# Editing a nanobody against a UspA domain-containing protein

The target is a UspA domain-containing protein from a Clostridiales bacterium.

Target sequence: MNKILIPIDQSEHSMKSFEYADQLYEKYQSEITVLNVQKKVYDGDKPADEILKRAEEYFNRREIPVVLRAEKTNDIAEKILEISEKDGFDLIIMTSHGMNAGKRLRLGSVTNKVVYHVKTPILVVK

Starting nanobody, numbered sequentially rather than by an antibody scheme: QVQLVESGGGSVQAGGSLRLSCAASGSTFSRLTMGWYRQAPGKQRELVAAIRPSGRTKYADFVKGRFTISRDNAKNTVYLQMNSLKPEDTAVYYCKAGELVVRSTTGRAAYWGQGTQVTVSS

Computed backbone of the complex, before any changes:
């Protein structure tokens, strides 16, 4: 059984990640965790509950079970890597864009760091 | 915390039928996605059938129309009607439940029953 991790931020690019997870759930009944990771000392982000509500609405409307998880840390990419390994995820789905990527088709800084270091299979969606 | 209890397993001749039941407690049943899995000795656990709160179903290819999953929300129970049973259907059958939304750093997305043995003799 596939265990899928979907790190998200407050950007509007998460929908593609949810769509791919939906397709995998349809085929494999995968366990889905949506993860929001924020820096401990930065107060410019929306509350994690508000960010995760988009995932809740998406999966709930489709009757797909989802775990919503929030973390705070000093290194966002490292926390994603740690969770993926420690909790035994089979796949990470991330967007190619983060909060700073709205103007270009390039990897966001967090996604880039995760891709470089990850041992878990990763799907980067555009 | 969701608890699942399977029943209805047993021994049957090839071509026969069995109906498995799985009673759920500890959560609102109408908000659970339910499924049946099986595991034969030496093999990995595999999906047999799943059913969403809306009644939408999914079946593994090997079922080929022989099994039907259904749910009764009034009885907090999911069923697997198994017809035209074959020796290769011999396995322990497990009930699985998924809560639609779990908020936790340690939350569990899925719960499993203890399993019920199905044995199909030729």
């Amino acid at each position: 059984m596939n265990k899928i991790l979907i790190p998200i931020d407050q950007s509007e690019h998460s929908m593609k990640s949810f769509e791919y997870a939906d397709q995998l759930y349809e085929k494999y009944q995968s366990e889905i965790t949506v993860l929001n990771v924020q820096k401990k000392v930065y107060d410019g982000d929306k509350p994690a509950d508000e960010i995760l509500k988009r995932a809740e609405e998406y999966f709930n409307r489709r009757e797909i079970p989802v775990v919503l998880r929030a973390e705070k840390t000093n290194d966002i990419a490292e926390k994603i890597l740690e969770i993926s390994e420690k909790d035994g995820f089979d796949l990470i789905i991330m967007t190619s864009h983060g909060m700073n990527a709205g103007k270009r088709l390039r990897l966001g800084s967090v996604t880039n760091k995760v891709v470089y270091h990850v041992k878990t299979p990763i799907l980067v969606v555009k | 915390q969701v608890q699942l209890v399977e029943s209805g397993g047993g021994s049957v001749q090839a071509g026969g039928s069995l109906r498995l039941s799985c009673a759920a407690s500890g959560s609102t049943f109408s908000r659970l996605t339910m499924g049946w899995y099986r595991q034969a000795p030496g093999k990995q656990r595999e999906l047999v059938a799943a059913i969403r709160p809306s009644g939408r179903t999914k079946y593994a290819d090997f079922v080929k129309g022989r099994f039907t999953i259904s749910r009764d929300n009034a009885k907090n129970t999911v069923y697997l009607q198994m017809n035209s049973l074959k020796p290769e259907d011999t396995a322990v059958y497990y009930c699985k439940a998924g809560e639609l939304v779990v908020r936790s750093t340690t939350g569990r997305a899925a719960y499993w029953g203890q399993g019920t043995q199905v044995t199909v003799s030729s």

All structures and binding effects here are computed estimates that only experiments could confirm.

## The edge of CDR2 and the CDR3 strand

Q: In the starting design, K58 in CDR2 only grazes target residues E26, K27 and Q29. What does K58I do?

A: The edit is predicted to be harmless, with no gain, so the starting design remains the current lead. I58 rests against target E26, but this contact appears to add little.

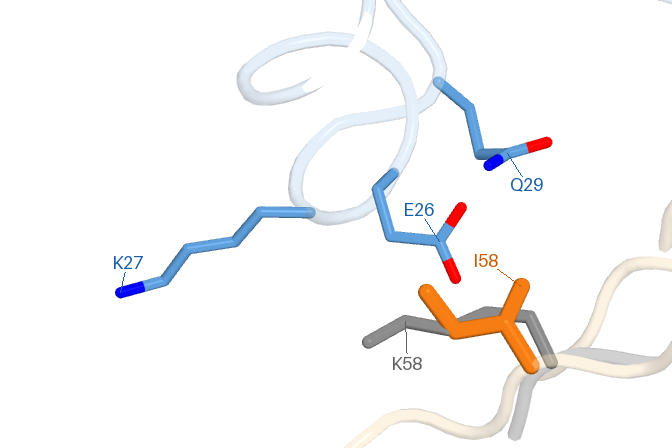
Close-up of K58I near target E26, K27 and Q29, with the old side chain in gray, the new one in orange and target residues in blue. Here and below, any dashes link polar atoms that lie close in one sampled model; the text goes by what most predictions agree on, which may be fewer bonds.

Q: V101 in CDR3 lies against E56 and N60 on a target helix and L68 on a target strand. How does V101T fare?

A: This variant is predicted to bind more tightly and becomes the current lead. T101 still touches target E56 and L68 and now forms a hydrogen bond with N60, while framework residue L47 loses contact with target Q29. Threonine has nearly the same branched shape as valine, so it probably keeps the fit while offering a hydroxyl to the polar side of the site.

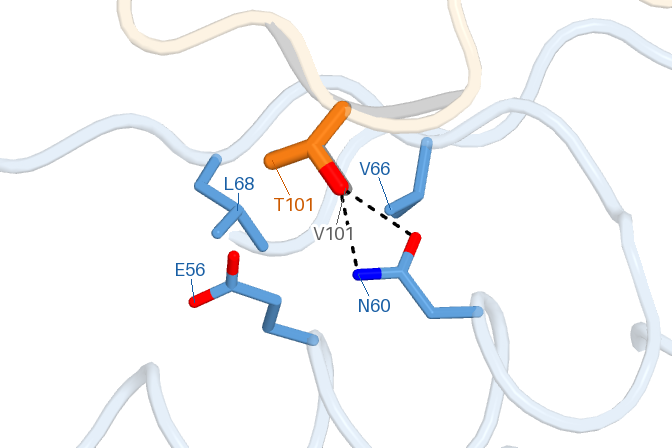
Close-up of V101T with target E56, N60, V66 and L68.

Q: The backbone of CDR3 residue V102 hydrogen-bonds to target V66 and L68, and its side chain meets target V67. What follows from V102I?

A: The edit is predicted to diminish binding and is dropped. I102 makes the same contacts, and binder L47 and K58 come to touch target Q29 and E26, respectively, so the contacts do not explain the loss. Perhaps the extra carbon fits poorly where the paired backbones hold the chains close together.

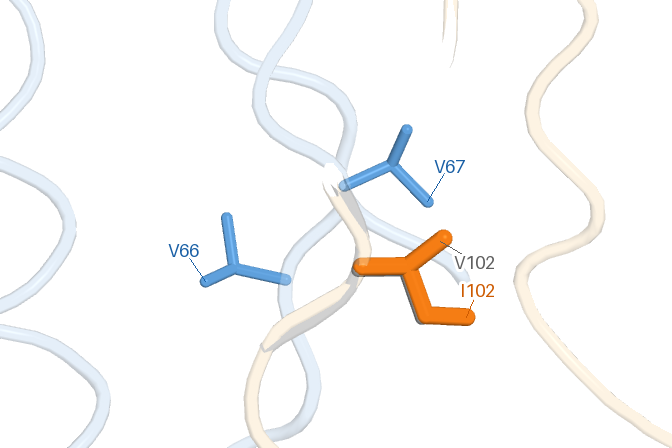
Close-up of V102I with target V66 and V67.

Q: T101 in CDR3 touches target E56 and L68 and hydrogen-bonds to N60. What happens with T101N?

A: Asparagine is predicted to be harmful, so threonine stays. N101 hydrogen-bonds to target E56 and N60 but no longer touches L68. Binder A109 also loses target E31, while binder L47 and K58 pick up target Q29 and E26. Valine and threonine both branch next to the backbone and reach L68, which suggests that this shape matters more than extra hydrogen bonding.

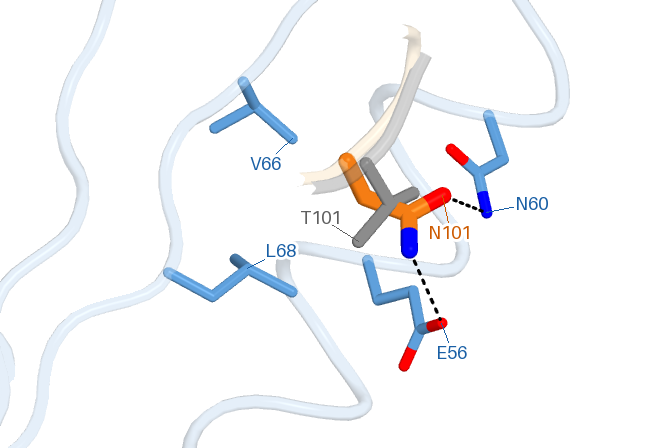
Close-up of T101N with target E56, N60, V66 and L68.

## Where CDR1 and CDR2 meet the target

Q: T33 in CDR1 sits against P65 in a target loop and hydrogen-bonds to the backbone of target E63. What is the effect of T33R?

A: It is predicted to destabilize the complex severely and is discarded. R33 keeps the P65 contact, gives up the E63 bond and reaches out to hydrogen-bond with target Y25 and Q29. Binder L100 gains contact with P65, but binder R52 loses target Y25, R56 loses its salt bridge to target E26, and A109 loses target E31. The long, charged side chain probably needs more room than this site offers and unsettles its neighbors.

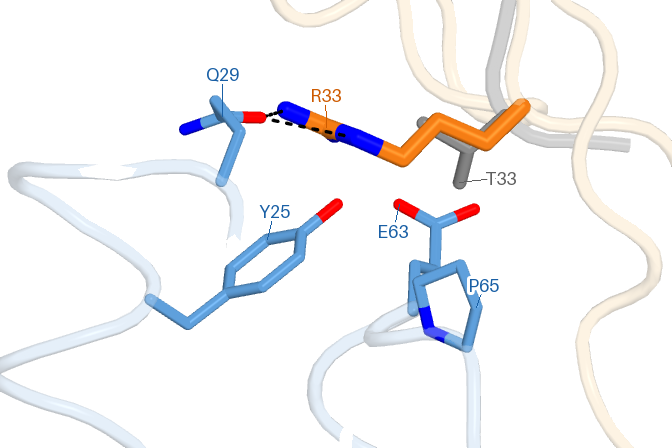
Close-up of T33R with target Y25, Q29, E63 and P65.

Q: The ring of P53 in CDR2 leans on target E63. How does P53N compare with the current lead?

A: The variant is predicted to bind more weakly, and proline is retained. N53 hardly reaches E63. New contacts elsewhere, from binder L47 and K96 to target Q29 and from binder A110 to target E31, do not make up the difference. Proline likely provides both a surface for E63 and a backbone restraint that holds CDR2 in shape.

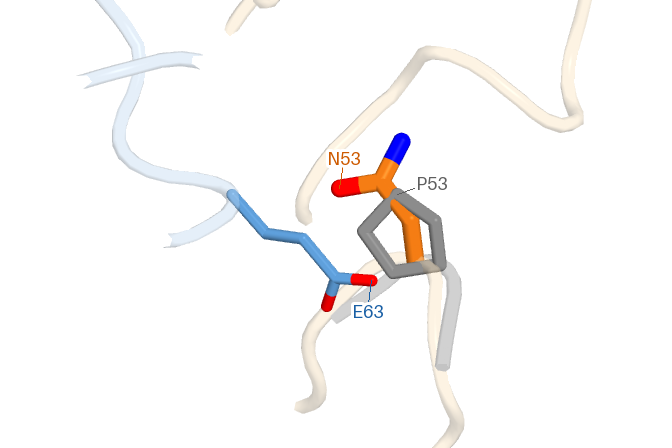
Close-up of P53N with target E63.

Q: R56 in CDR2 forms a salt bridge with E26 on a target helix. What does R56N do?

A: This edit is predicted to be harmful and is not kept. N56 has no lasting contact with the target. Binder R52 and A109 lose target Y25 and E31, and binder S104 loses its backbone bond to target L68, although binder L47, K96 and A110 gain contacts. The simplest inference is that a short, neutral amide cannot replace the reach and charge that arginine offers E26.

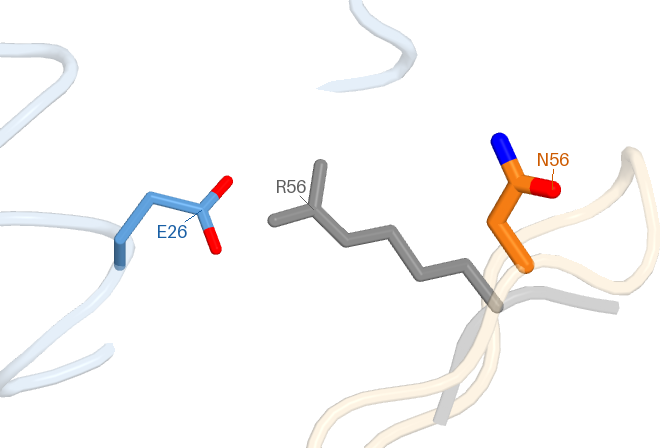
Close-up of R56N with target E26.

Q: The current lead still has T33 in CDR1, touching target P65 and bonding to the backbone of target E63. What about T33V?

A: Valine is predicted to boost binding, making T33V/V101T the current lead. V33 keeps the P65 contact without the hydrogen bond. Binder L47 regains target Q29, and binder R52 loses target Y25. A small nonpolar side chain plausibly suits the proline ring better, and threonine's hydrogen bond may not repay the cost of pulling its hydroxyl out of water.

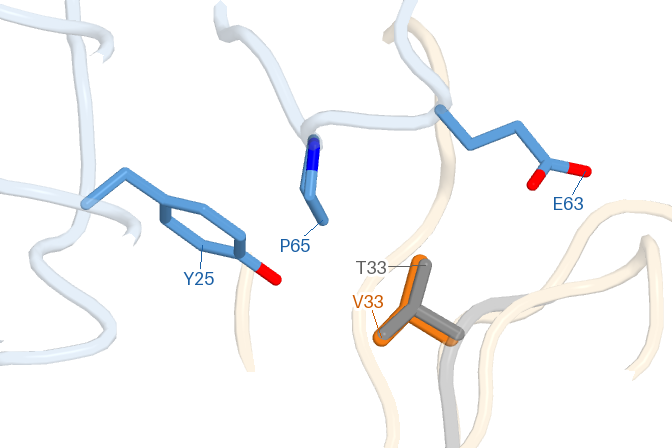
Close-up of T33V with target Y25, E63 and P65.

## The flanks of the CDR3 strand

Q: S104 in CDR3 pairs backbone to backbone with target L68. Does S104N change the prediction?

A: Predicted binding is essentially unchanged, and serine stays. N104 keeps the pairing and adds a hydrogen bond to the backbone of target A70, while binder R103 loses a salt bridge to target D49. The gain and loss may cancel, or the backbone may simply do most of the work here.

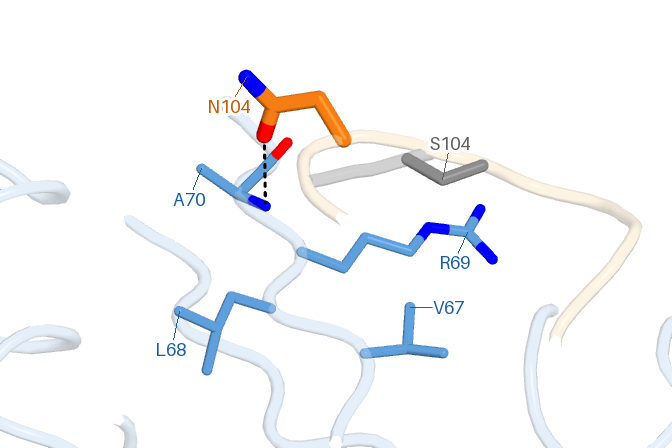
Close-up of S104N with target V67, L68, R69 and A70.

Q: E99 in CDR3 makes only glancing contact with target P65 and V66. How does E99N fare?

A: It is predicted to diminish binding, so the current lead stands. N99 is just as marginal a partner for P65 and V66, and the contacts offer no explanation. One possibility is that asparagine, which often favors turns, makes the adjoining stretch of CDR3 less ready to lie along the target strand.

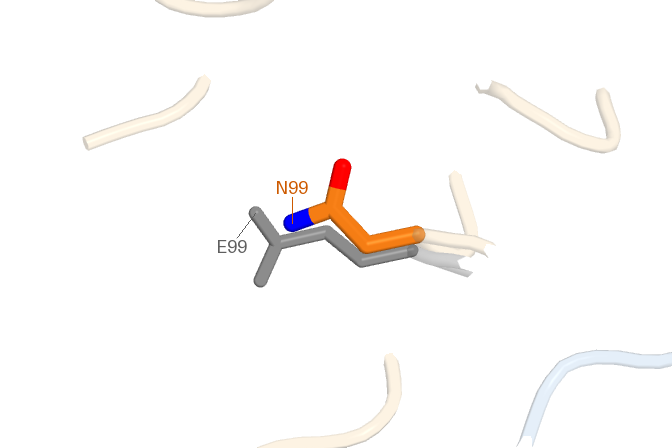
Close-up of E99N, with no target residue near enough to be drawn.

Q: T106 in CDR3 has no persistent contact with the target. What comes of T106S?

A: The edit is predicted to be harmless but is not carried forward. S106 also stays clear of the target, so the missing methyl group probably has little role in the interface.

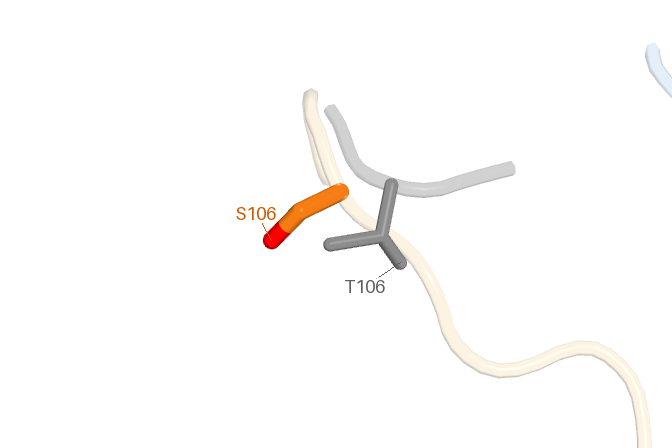
Close-up of T106S, with no target residue close enough to show.

Q: CDR3 still carries E99, at the fringe of target P65 and V66. What is the effect of E99P?

A: Proline is predicted to stabilize the complex, and T33V/E99P/V101T becomes the current lead. P99 only skims the same target residues, and binder R103 loses its salt bridge to target D49 and its contact with target L68, so contacts do not account for the gain. Proline restricts backbone rotation and may hold CDR3 in a shape suited to strand pairing.

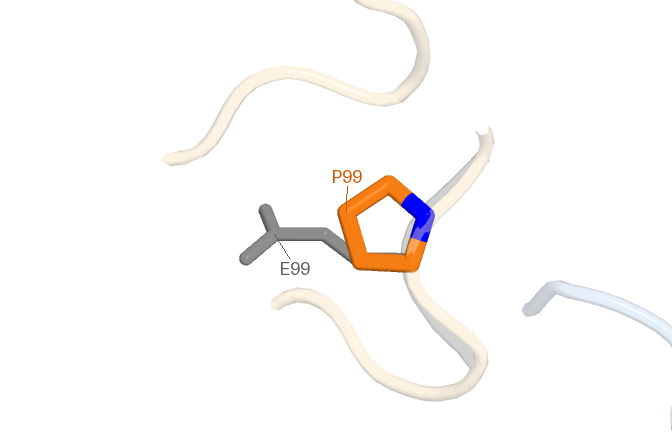
Close-up of E99P, with no target residue within drawing range.

## Around the CDR2 and CDR3 contact patches

Q: S54 in CDR2 hydrogen-bonds to target E63 through its backbone and its side chain. What does S54N do?

A: The variant is predicted to bind about as tightly as the current lead, which is kept. N54 preserves the hydrogen bonding and also lies against E63, while binder K58 gains contact with target Q29. Either small hydrogen-bond donor seems able to satisfy this glutamate.

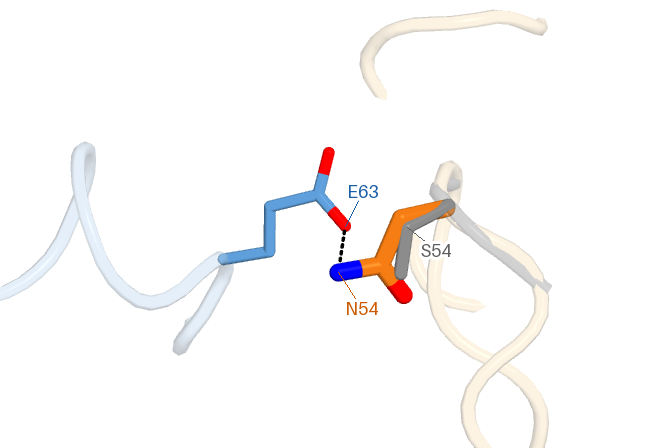
Close-up of S54N with target E63.

Q: R103 in CDR3 makes a salt bridge with target E56. How does R103Y compare?

A: Tyrosine is predicted to be harmless but no more helpful, so arginine remains. Y103 hydrogen-bonds to E56 and settles against target L68. Together these contacts probably compensate for the lost charge pair.

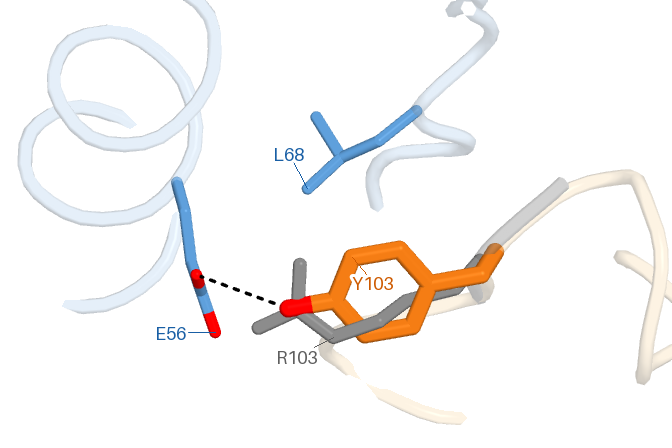
Close-up of R103Y with target E56 and L68.

Q: T105 in CDR3 rests against R69 on the target strand. What happens with T105S?

A: Little change in binding is predicted, and the edit is left out. S105 has no sustained target contact, which suggests that touching R69 contributes little.

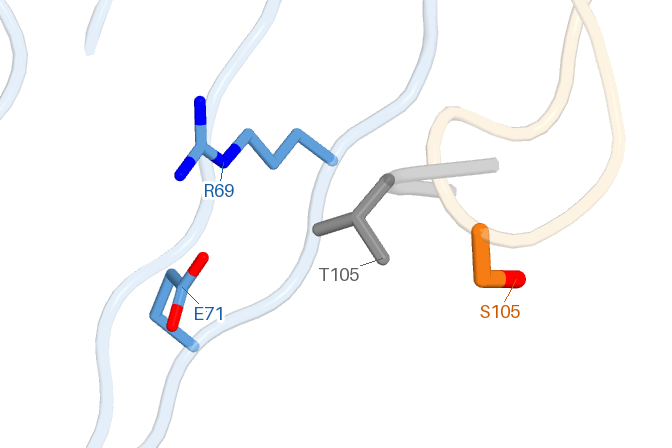
Close-up of T105S with target R69 and E71.

Q: A50 in CDR2 just brushes target Q29. What follows from A50V?

A: The predicted effect is neutral, and alanine stays. V50 makes no consistent target contact. Binder R52 loses its hydrogen bond to the backbone of target R62, and binder R56 loses its salt bridge to target E26. The contacts do not explain why these losses are tolerated, and they caution against blaming the R56N result on that salt bridge alone.

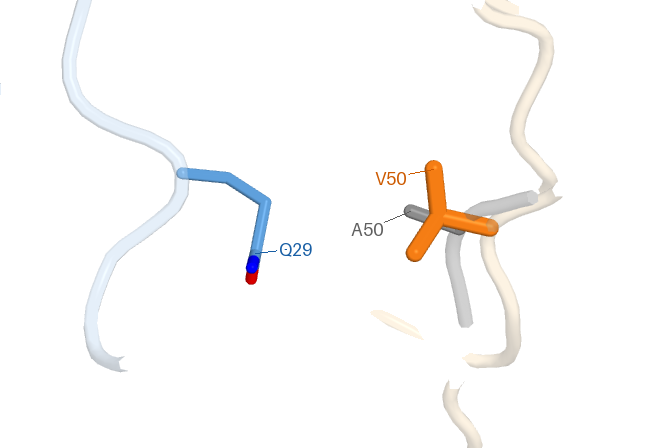
Close-up of A50V with target Q29.

Q: P99 in CDR3 has only faint contact with target P65 and V66. What does P99D do?

A: This variant is predicted to bind far more weakly, so proline is kept. D99 remains at the margin of P65 and V66. Binder R103 regains target L68 and binder R31 loses a hydrogen bond to target N60, shifts that seem too small for so large a drop. Aspartate removes proline's restraint and, like asparagine, has a short polar side chain that can favor other backbone shapes. Loop geometry fits the results here better than charge alone, since neutral asparagine fares worse than glutamate.

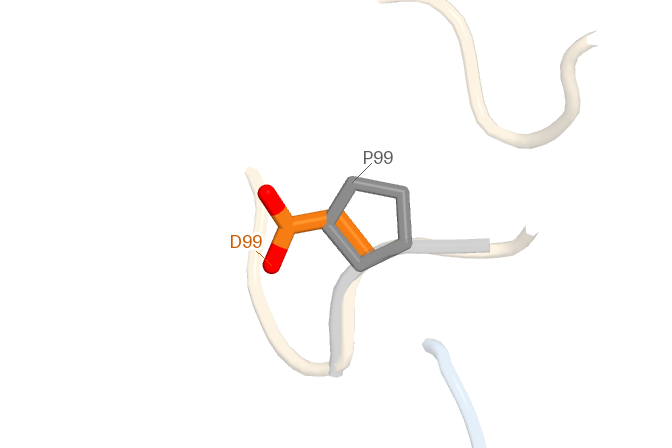
Close-up of P99D, with no target residue near enough to appear.

## The whole interface

The best design overall is T33V/E99P/V101T. It is predicted to bind far more tightly than the starting nanobody, and its interface is modelled with confidence.

Final sequence: QVQLVESGGGSVQAGGSLRLSCAASGSTFSRLVMGWYRQAPGKQRELVAAIRPSGRTKYADFVKGRFTISRDNAKNTVYLQMNSLKPEDTAVYYCKAGPLTVRSTTGRAAYWGQGTQVTVSS

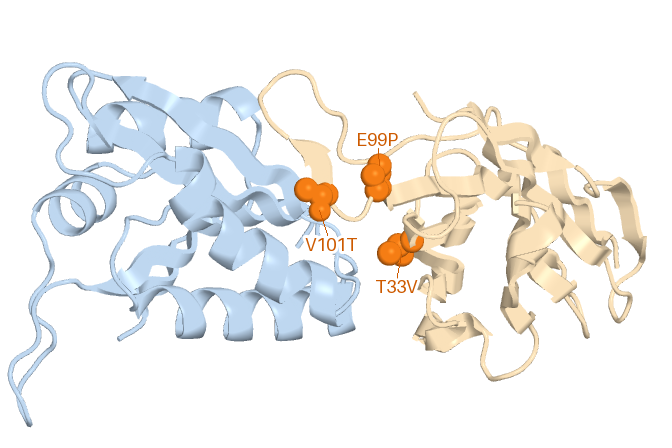
The whole final complex, with the target in pale blue, the binder in pale orange and the side chains changed by T33V/E99P/V101T as orange spheres.

The predictions favor a binder whose CDR3 runs along the target strand, with the backbones of binder L100, V102 and S104 bonding to target V66 and L68. Binder position 101 does best with threonine, which combines a branched shape against target L68 with a hydroxyl for target N60. Position 102 prefers valine to the larger isoleucine. At position 99 proline is favored, probably for its effect on loop shape, and asparagine and aspartate are best avoided.

At the target loop carrying E63 and P65, the predictions favor a small nonpolar side chain at binder position 33, proline at 53 and a small hydrogen-bond donor at 54. Arginine at 33 is strongly disfavored. Binder R52 and R56 supply positive charge to target E26, and shortening R56 to asparagine is predicted to be harmful.

Binder positions 50, 58 and 103 to 106 tolerate the edits tried without predicted gain. Extra hydrogen bonds alone are a poor guide on this target, where the predictions favor compact side chains that fit the existing space and appear to preserve the shape of the loops.